# A nanobody against a Lactobacillales phosphoesterase

The starting design is a 120-residue nanobody that lies across helices and loops of a phosphoesterase from Lactobacillales, using all three CDRs and part of its framework. Every structure and outcome here reflects a computed view of the interface, not a laboratory measurement.

Target sequence: MFVVMSDSHYDRDVVQSIKSKYLNEATAIFHCGDSELPSSDEIWQGITVVAGNCDYDSGYHDFLTQEVEGKKVLITHGHLFYVGLGLDRYSYFAEEKNADIALFGHIHQPVAQKINNILYVNPGSVAQPRGKYDIKMYAIIEIEGEEFKVSYRNLQHEPIPELQFRL

Starting design: QLQLVESGGGLVQPGGSLRLSCEASGFTDGLDYMGWYRQAPGKQRELVAYIVGERLNIYADSVKGRFTISRDNAKNTVYLQMNSLRPEDTAIYYCAKFELTSSGDDKQYWGKGTPVTVSS

The predicted pose of the binder on its target:
Amino acid sequence: MFVVMSDSHYDRDVVQSIKSKYLNEATAIFHCGDSELPSSDEIWQGITVVAGNCDYDSGYHDFLTQEVEGKKVLITHGHLFYVGLGLDRYSYFAEEKNADIALFGHIHQPVAQKINNILYVNPGSVAQPRGKYDIKMYAIIEIEGEEFKVSYRNLQHEPIPELQFRL
Amino acid sequence: QLQLVESGGGLVQPGGSLRLSCEASGFTDGLDYMGWYRQAPGKQRELVAYIVGERLNIYADSVKGRFTISRDNAKNTVYLQMNSLRPEDTAIYYCAKFELTSSGDDKQYWGKGTPVTVSS
């Protein structure tokens, strides 16, 4: 299973809590940016992390790809593609990278949808949620055959019942 | 005053070339995060090309290998070089720019468009 968090905005403790919970269970842990922590921080050991629009540290990459459980995962914060204004720019990039899963953040809102056989996931924000769900959250992605199960959990690591998707 | 002004459209035969220009003025982040969209009659507006960063440009599949987006920072201008033009490239071409705001709400700006007709 993949653990995906984003937009932690200086809250190192929440990143550590999620890391500690899942480090020995997850096949990958992702942070989609806007951590506002140094790129050299030891917390990133075992976490794939990218720069967000609030991260000025040149030690971060703007995007990364990683193969996990036979899937190609693309991760970026999404600000360079203006994902709050639509996914068309990011989706062309994800297709060019031959991604199976495209992770992003920036808008602090949960998104789980498949576009042209690519799964797009935004885990929301662990610090500053926006929109309909005023809940600090992160996402879990599980591969079940040819389907993806995307679920969201609060900071007590409890499932959020309204945010469960089979895609 | 924030402004995008397209030019360079016109009538061209199939197989021909055009270079579109978009002059940007008033933006504090220069020519970053700019692109070209097009809208054919009766169709939705679609992405053609987009500048993500210094070395990263994105193209729609329908134009890859034929169109090249570029920029000239000294002239504050983004270009779309369109080669090997086909009748299906006929559309109004719009320059777009995207901007992060201090409020955290992203903004988009559009030019008025420049028409391109590919016809014998």
């Amino acid at each position: 299973m993949f653990v995906v968090m984003s937009d932690s905005h200086y809250d190192r403790d929440v990143v550590q809590s999620i890391k500690s919970k899942y480090l020995n269970e997850a096949t990958a842990i992702f942070h989609c940016g806007d951590s506002e922590l140094p790129s050299s921080d030891e917390i990133w050991q075992g976490i794939t992390v990218v720069a967000g629009n609030c991260d000025y540290d040149s030690g971060y990459h703007d995007f990364l790809t990683q193969e996990v459980e036979g899937k190609k995962v693309l991760i970026t914060h999404g600000h360079l593609f203006y994902v709050g204004l639509g996914l068309d720019r990011y989706s062309y990039f994800a297709e060019e990278k031959n991604a199976d899963i495209a992770l992003f953040g920036h808008i602090h809102q949960p998104v789980a949808q498949k576009i042209n056989n690519i799964l797009y996931v935004n885990p929301g924000s662990v610090a500053q949620p926006r929109g309909k769900y005023d809940i600090k959250m992160y996402a879990i992605i599980e591969i079940e055959g040819e389907e993806f199960k995307v679920s969201y959990r609060n900071l007590q690591h409890e499932p959020i019942p309204e945010l469960q998707f089979r895609l | 005053q924030l402004q995008l002004v397209e030019s360079g459209g016109g009538l061209v035969q199939p197989g021909g070339s055009l270079r579109l220009s978009c002059e940007a003025s008033g933006f504090t982040d220069g020519l970053d995060y700019m692109g070209w969209y097009r809208q054919a009659p009766g169709k939705q507006r679609e992405l053609v090309a987009y500048i993500v960063g210094e070395r990263l440009n994105i193209y729609a599949d329908s134009v890859k290998g034929r169109f090249t987006i570029s920029r000239d920072n000294a002239k504050n201008t983004v270009y779309l070089q369109m080669n090997s033009l086909r009748p299906e490239d006929t559309a109004i071409y719009y320059c777009a720019k995207f901007e992060l705001t201090s409020s955290g709400d992203d903004k988009q700006y559009w030019g008025k468009g420049t028409p391109v007709t590919v016809s014998s």

Numbering is sequential along each chain and follows no antibody scheme. Binder Y33, Y50 and V52 cover target L80, F81 and Y82, while binder Y37 hydrogen-bonds to target D88 and R89. Binder L47, L56, I58 and A60 line the target helix carrying Y92 and F93, and CDR3 surrounds target Y82 and L85. Each step mutates the template, meaning the best design so far.

## CDR3 and CDR2 around target Y82

Step 1 makes F98L. The phenylalanine packs against target Y82, L85 and R89, and its backbone hydrogen-bonds to Y82. The variant ranks far lower. Leucine keeps Y82 and R89 but loses L85, which binder Q108 now touches, suggesting that it cannot span the site as the ring does.

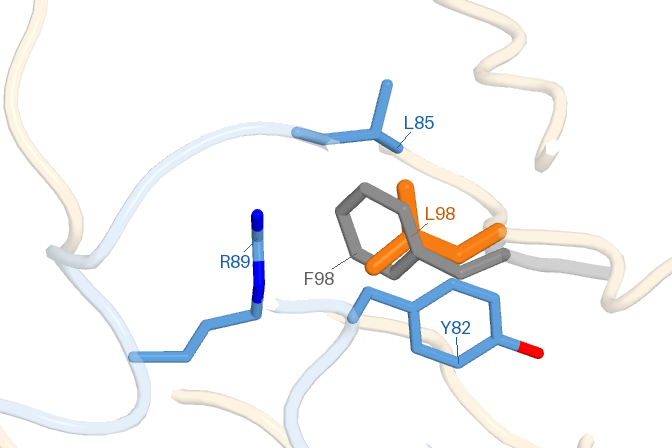
F98L beside target Y82, L85 and R89, with the old side chain gray, the new one orange and target residues blue. The close-ups each come from a single predicted structure, whose polar contacts are dashed; only those that persist from model to model count as bonds in the text.

Step 2 is L56Y/D106I. Binder L56 rests on target F93, while D106 touches target Y82 and L85 and hydrogen-bonds to H106. This pair is predicted to bind worse. Tyrosine still meets F93, and isoleucine lies against target Y82, G84 and L85, but the H106 bond disappears, as does the bond from binder Y37 to target D88. These polar losses may be responsible, though neither mutation is tested alone.

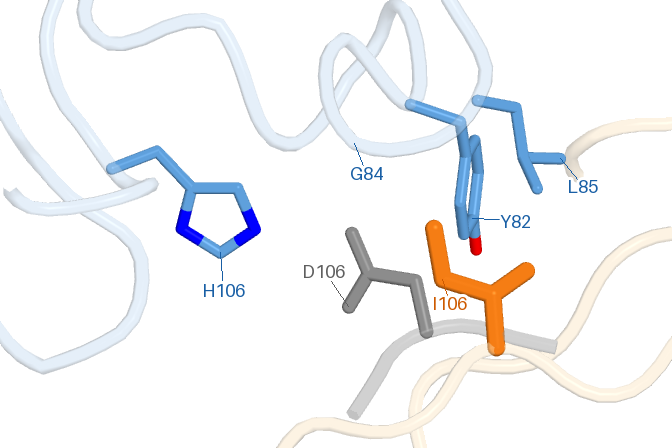
D106I with target Y82, G84, L85 and H106.

Step 3, Y50Q/F98D, replaces the same phenylalanine along with binder Y50, which hydrogen-bonds to the backbone of target L80 and leans on F81 and R89. It comes out far behind in the prediction. The nanobody has no reliable placement, plausibly because both aromatic surfaces are gone.

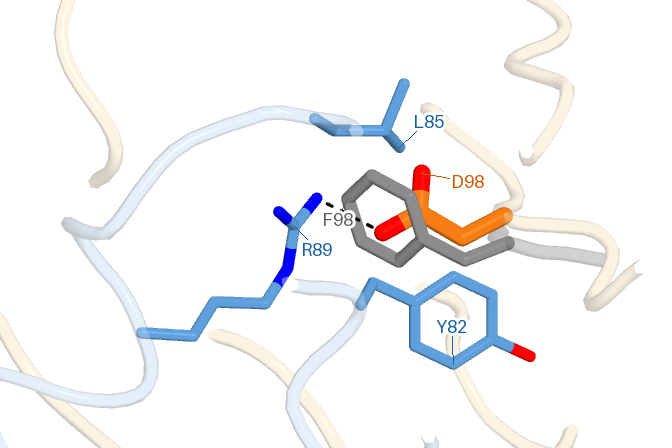
F98D with target Y82, L85 and R89.

Step 4 combines Y33L/Y50F/L100G. Besides Y50, this alters binder Y33, on target L80 and Y82, and binder L100, on target N53 and Y82. The result is a much poorer predicted binder, with no dependable pose. Lost packing and the missing Y50 hydroxyl could both contribute, but their effects cannot be separated.

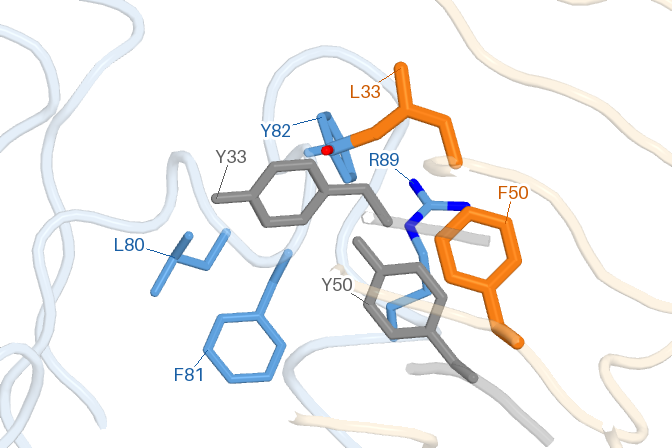
Y50F and Y33L with target L80, F81, Y82 and R89.

Step 5 makes Y59F/L100I. Binder Y59 only grazes target Y92, while L100 contacts target N53 and Y82, with a backbone hydrogen bond to the latter. The variant ranks higher and becomes the template. F59 remains peripheral and I100 keeps the packing. Binder positions 98 and 100 lose their backbone bonds to Y82, but binder D106 gains one to the backbone of target G84, and binder D61 reaches target Y92. CDR3 may be settling more favorably, although the credit belongs to the pair.

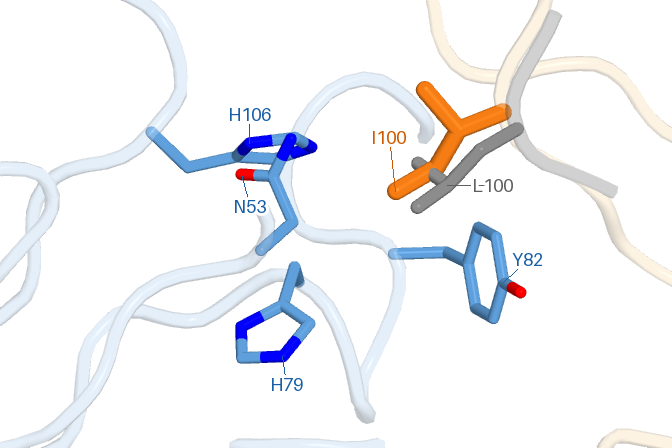
L100I with target N53, H79, Y82 and H106.

## The aromatic cluster over target L80 to R89

Step 6, Y33F/F98L, changes the binder tyrosine on target L80 and Y82 and the phenylalanine on target Y82, L85 and R89. It ranks far worse than the new template. The binding geometry is uncertain, and step 1 suggests that F98L could be enough to explain the drop.

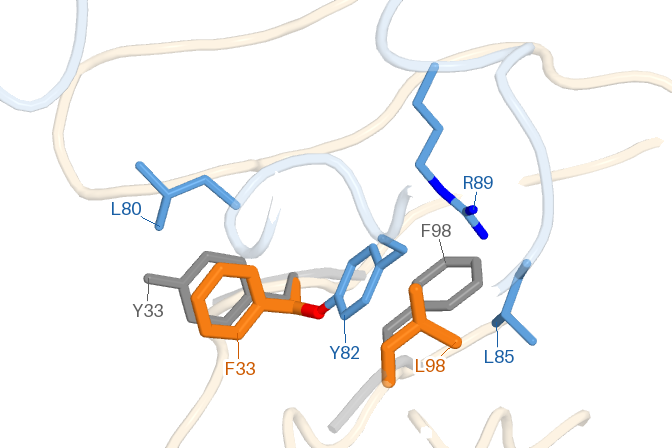
F98L and Y33F with target L80, Y82, L85 and R89.

Step 7 applies F98L alone, taking the ring away from target Y82, L85 and R89. The design is predicted to bind much worse and cannot be placed reliably. Leucine is therefore costly on both templates, even with binder Y33 intact.

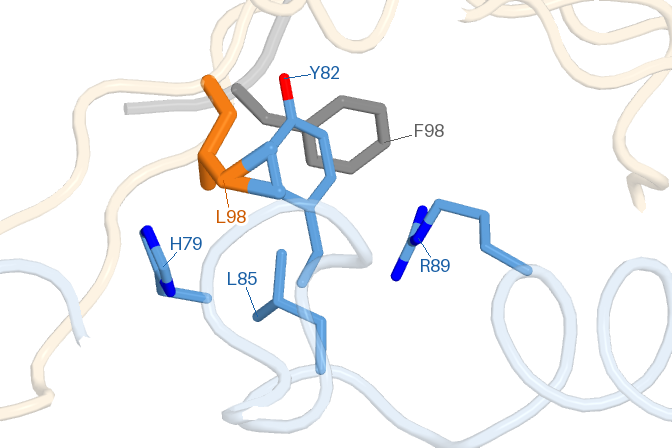
F98L with target H79, Y82, L85 and R89.

Step 8 is Y33W/V52K/F98W, which enlarges the two binder rings beside target Y82 and puts a charge where valine touches target F81. It falls far behind in the prediction, and no trustworthy pose emerges. Crowding by tryptophan or partial burial of lysine could be at fault.

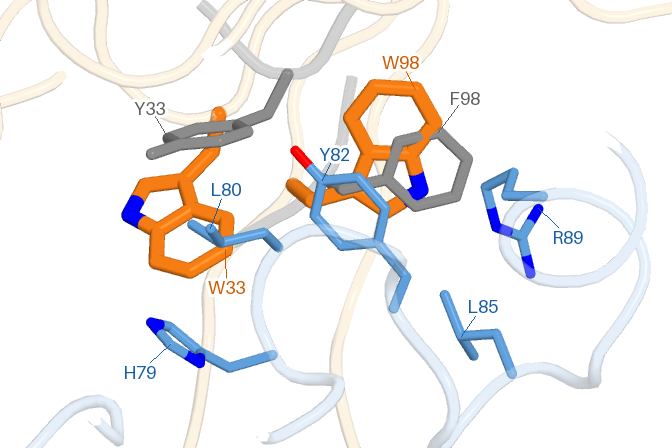
F98W and Y33W with target H79, L80, Y82, L85 and R89.

Step 9 makes Y50H, replacing the tyrosine that bonds to the target L80 backbone and lies against F81 and R89. The variant ranks much lower. Histidine gives up those partners to pack and hydrogen-bond with target Y82. Binder Y33 leaves target L80 and binder Y37 loses target D88, though the backbone of binder S103 gains a bond to target R130. The smaller ring probably lacks the reach to anchor this region.

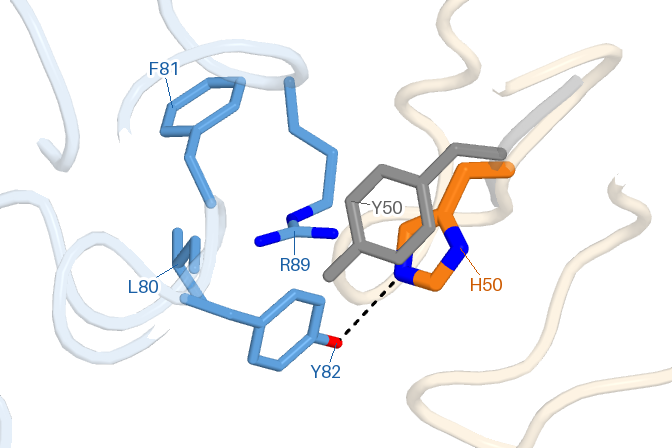
Y50H with target L80, F81, Y82 and R89.

Step 10 tries F98I at the position facing target Y82, L85 and R89. This is a far poorer predicted binder, without a well-defined placement. Together with leucine, it suggests that hydrophobicity alone cannot replace the reach and flat face of phenylalanine.

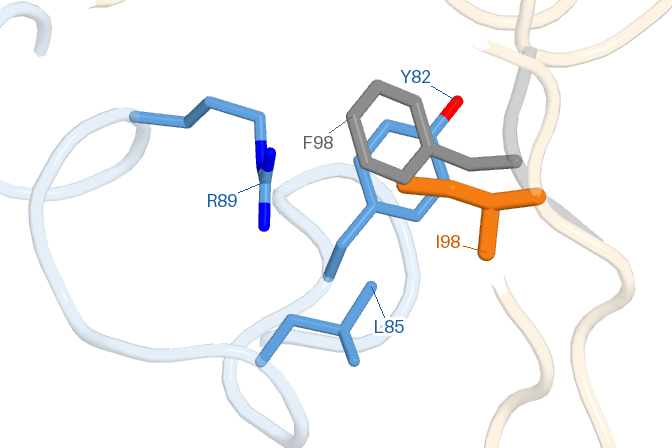
F98I with target Y82, L85 and R89.

## CDR2 along the target helix

Step 11 makes I58L, where isoleucine sits on target Y92 and F93. It comes out ahead in the prediction and is carried forward. Leucine keeps both rings and adds target F81, while binder L47 gains a backbone hydrogen bond to target Y92 and binder D61 loses contact with that residue. Moving the branch farther from the backbone likely improves the fit among these aromatics.

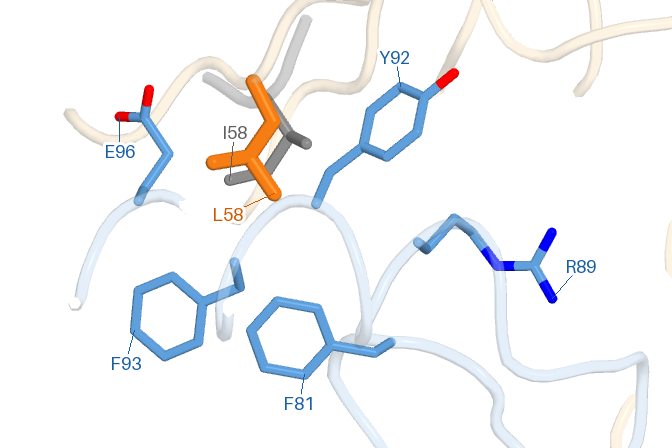
I58L with target F81, R89, Y92, F93 and E96.

Step 12, L58I/I100E, changes that leucine, on target F81, Y92 and F93, and the binder isoleucine on target N53 and Y82. The pair ranks worse. I58 now touches target R89 and F93, and E100 trades its packing for a hydrogen bond to N53. Step 11 implies that the reversal costs something, so the effect of glutamate itself is unclear.

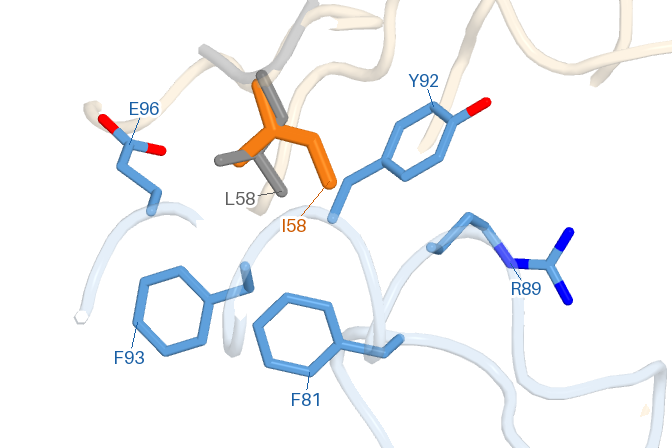
L58I with target F81, R89, Y92, F93 and E96.

Step 13 is R55I/F59Y/K107L. Binder R55 has no consistent partner, F59 skims target Y92, and K107 skims target L85. The design is predicted to bind better and becomes the template. I55 lightly brushes target D62, F63 and L80, the other two positions stay marginal, and binder I100 shifts from target Y82 to H106. These contacts do not explain the gain.

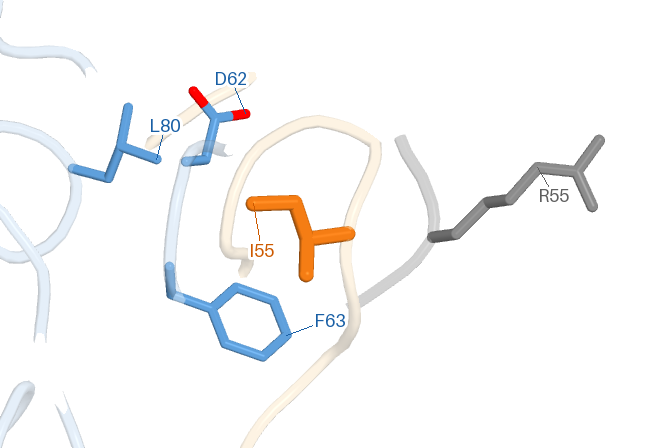
R55I with target D62, F63 and L80.

## Around target H106 and R89

Step 14 makes Y50D/D106L. Binder Y50 holds target L80, F81 and R89, while D106 nestles against the target loop, hydrogen-bonding to H106 and the backbone of V83 and G84. The variant ranks far lower, and its pose is unresolved. Aspartate lacks the ring and a leucine side chain cannot hydrogen-bond, so either mutation could remove an anchor.

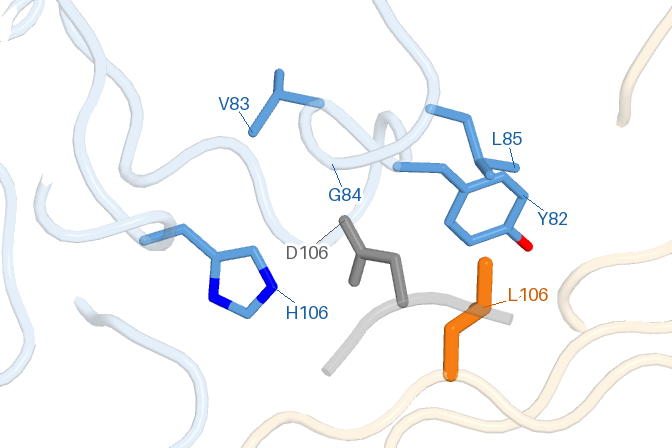
D106L with target Y82, V83, G84, L85 and H106.

Step 15, F98E, puts an acid in place of the ring on target Y82, L85 and R89. It is a poorer predicted binder, though by less than the leucine and isoleucine variants trail their templates. Glutamate keeps Y82 and L85 and forms a salt bridge with R89, which may partly compensate. However, binder Y37 loses target D88 and binder Y50 loses target L80 and F81, suggesting that the neighboring network is disturbed.

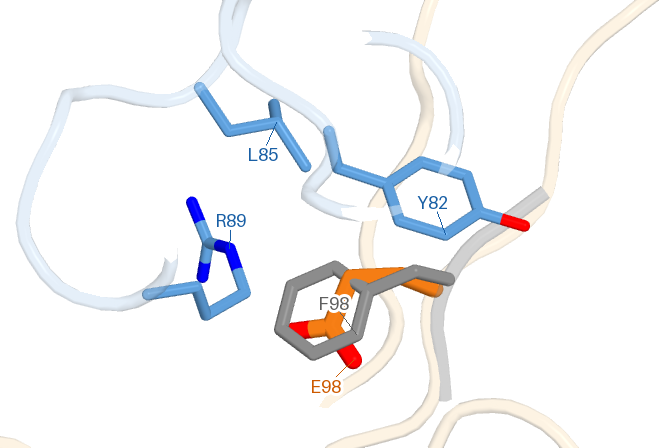
F98E with target Y82, L85 and R89.

## The interface as a whole

The best design comes from step 13 and carries R55I/I58L/L100I/K107L, with position 59 back at tyrosine. It ranks far higher than the start, and its interface is predicted with confidence.

Final design: QLQLVESGGGLVQPGGSLRLSCEASGFTDGLDYMGWYRQAPGKQRELVAYIVGEILNLYADSVKGRFTISRDNAKNTVYLQMNSLRPEDTAIYYCAKFEITSSGDDLQYWGKGTPVTVSS

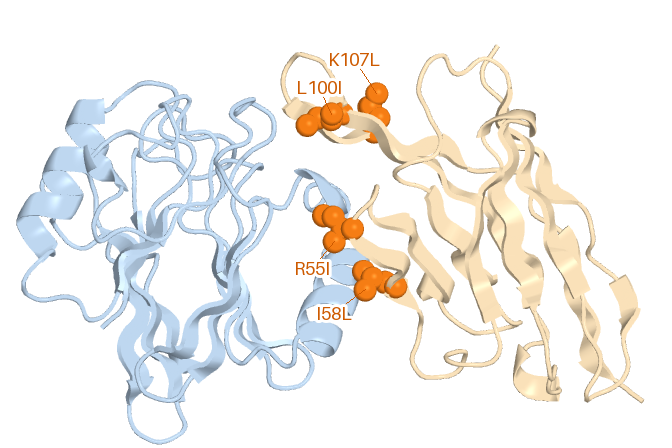
The final complex, with the target pale blue, the binder pale orange and side chains that differ from the start as orange spheres.

The predictions favor an aromatic center, with binder F98 spanning target Y82, L85 and R89, and binder Y50 covering target F81 while bonding to the L80 backbone. Along the helix, they prefer leucine to isoleucine at binder position 58, against target Y92 and F93.

The best design also has Y33 on target L80 and Y82, an aliphatic I100 by target N53, and a small, polar D106 bonding to the target loop and H106, though these positions are varied only in combinations. Binder Y37 is never mutated, but its bond to target D88 vanishes in several lower-ranked variants.

Peripheral binder positions 55, 59 and 107 accept change. The predictions argue against leucine, isoleucine or glutamate at 98, histidine at 50 and, more tentatively, a hydrophobic side chain at 106.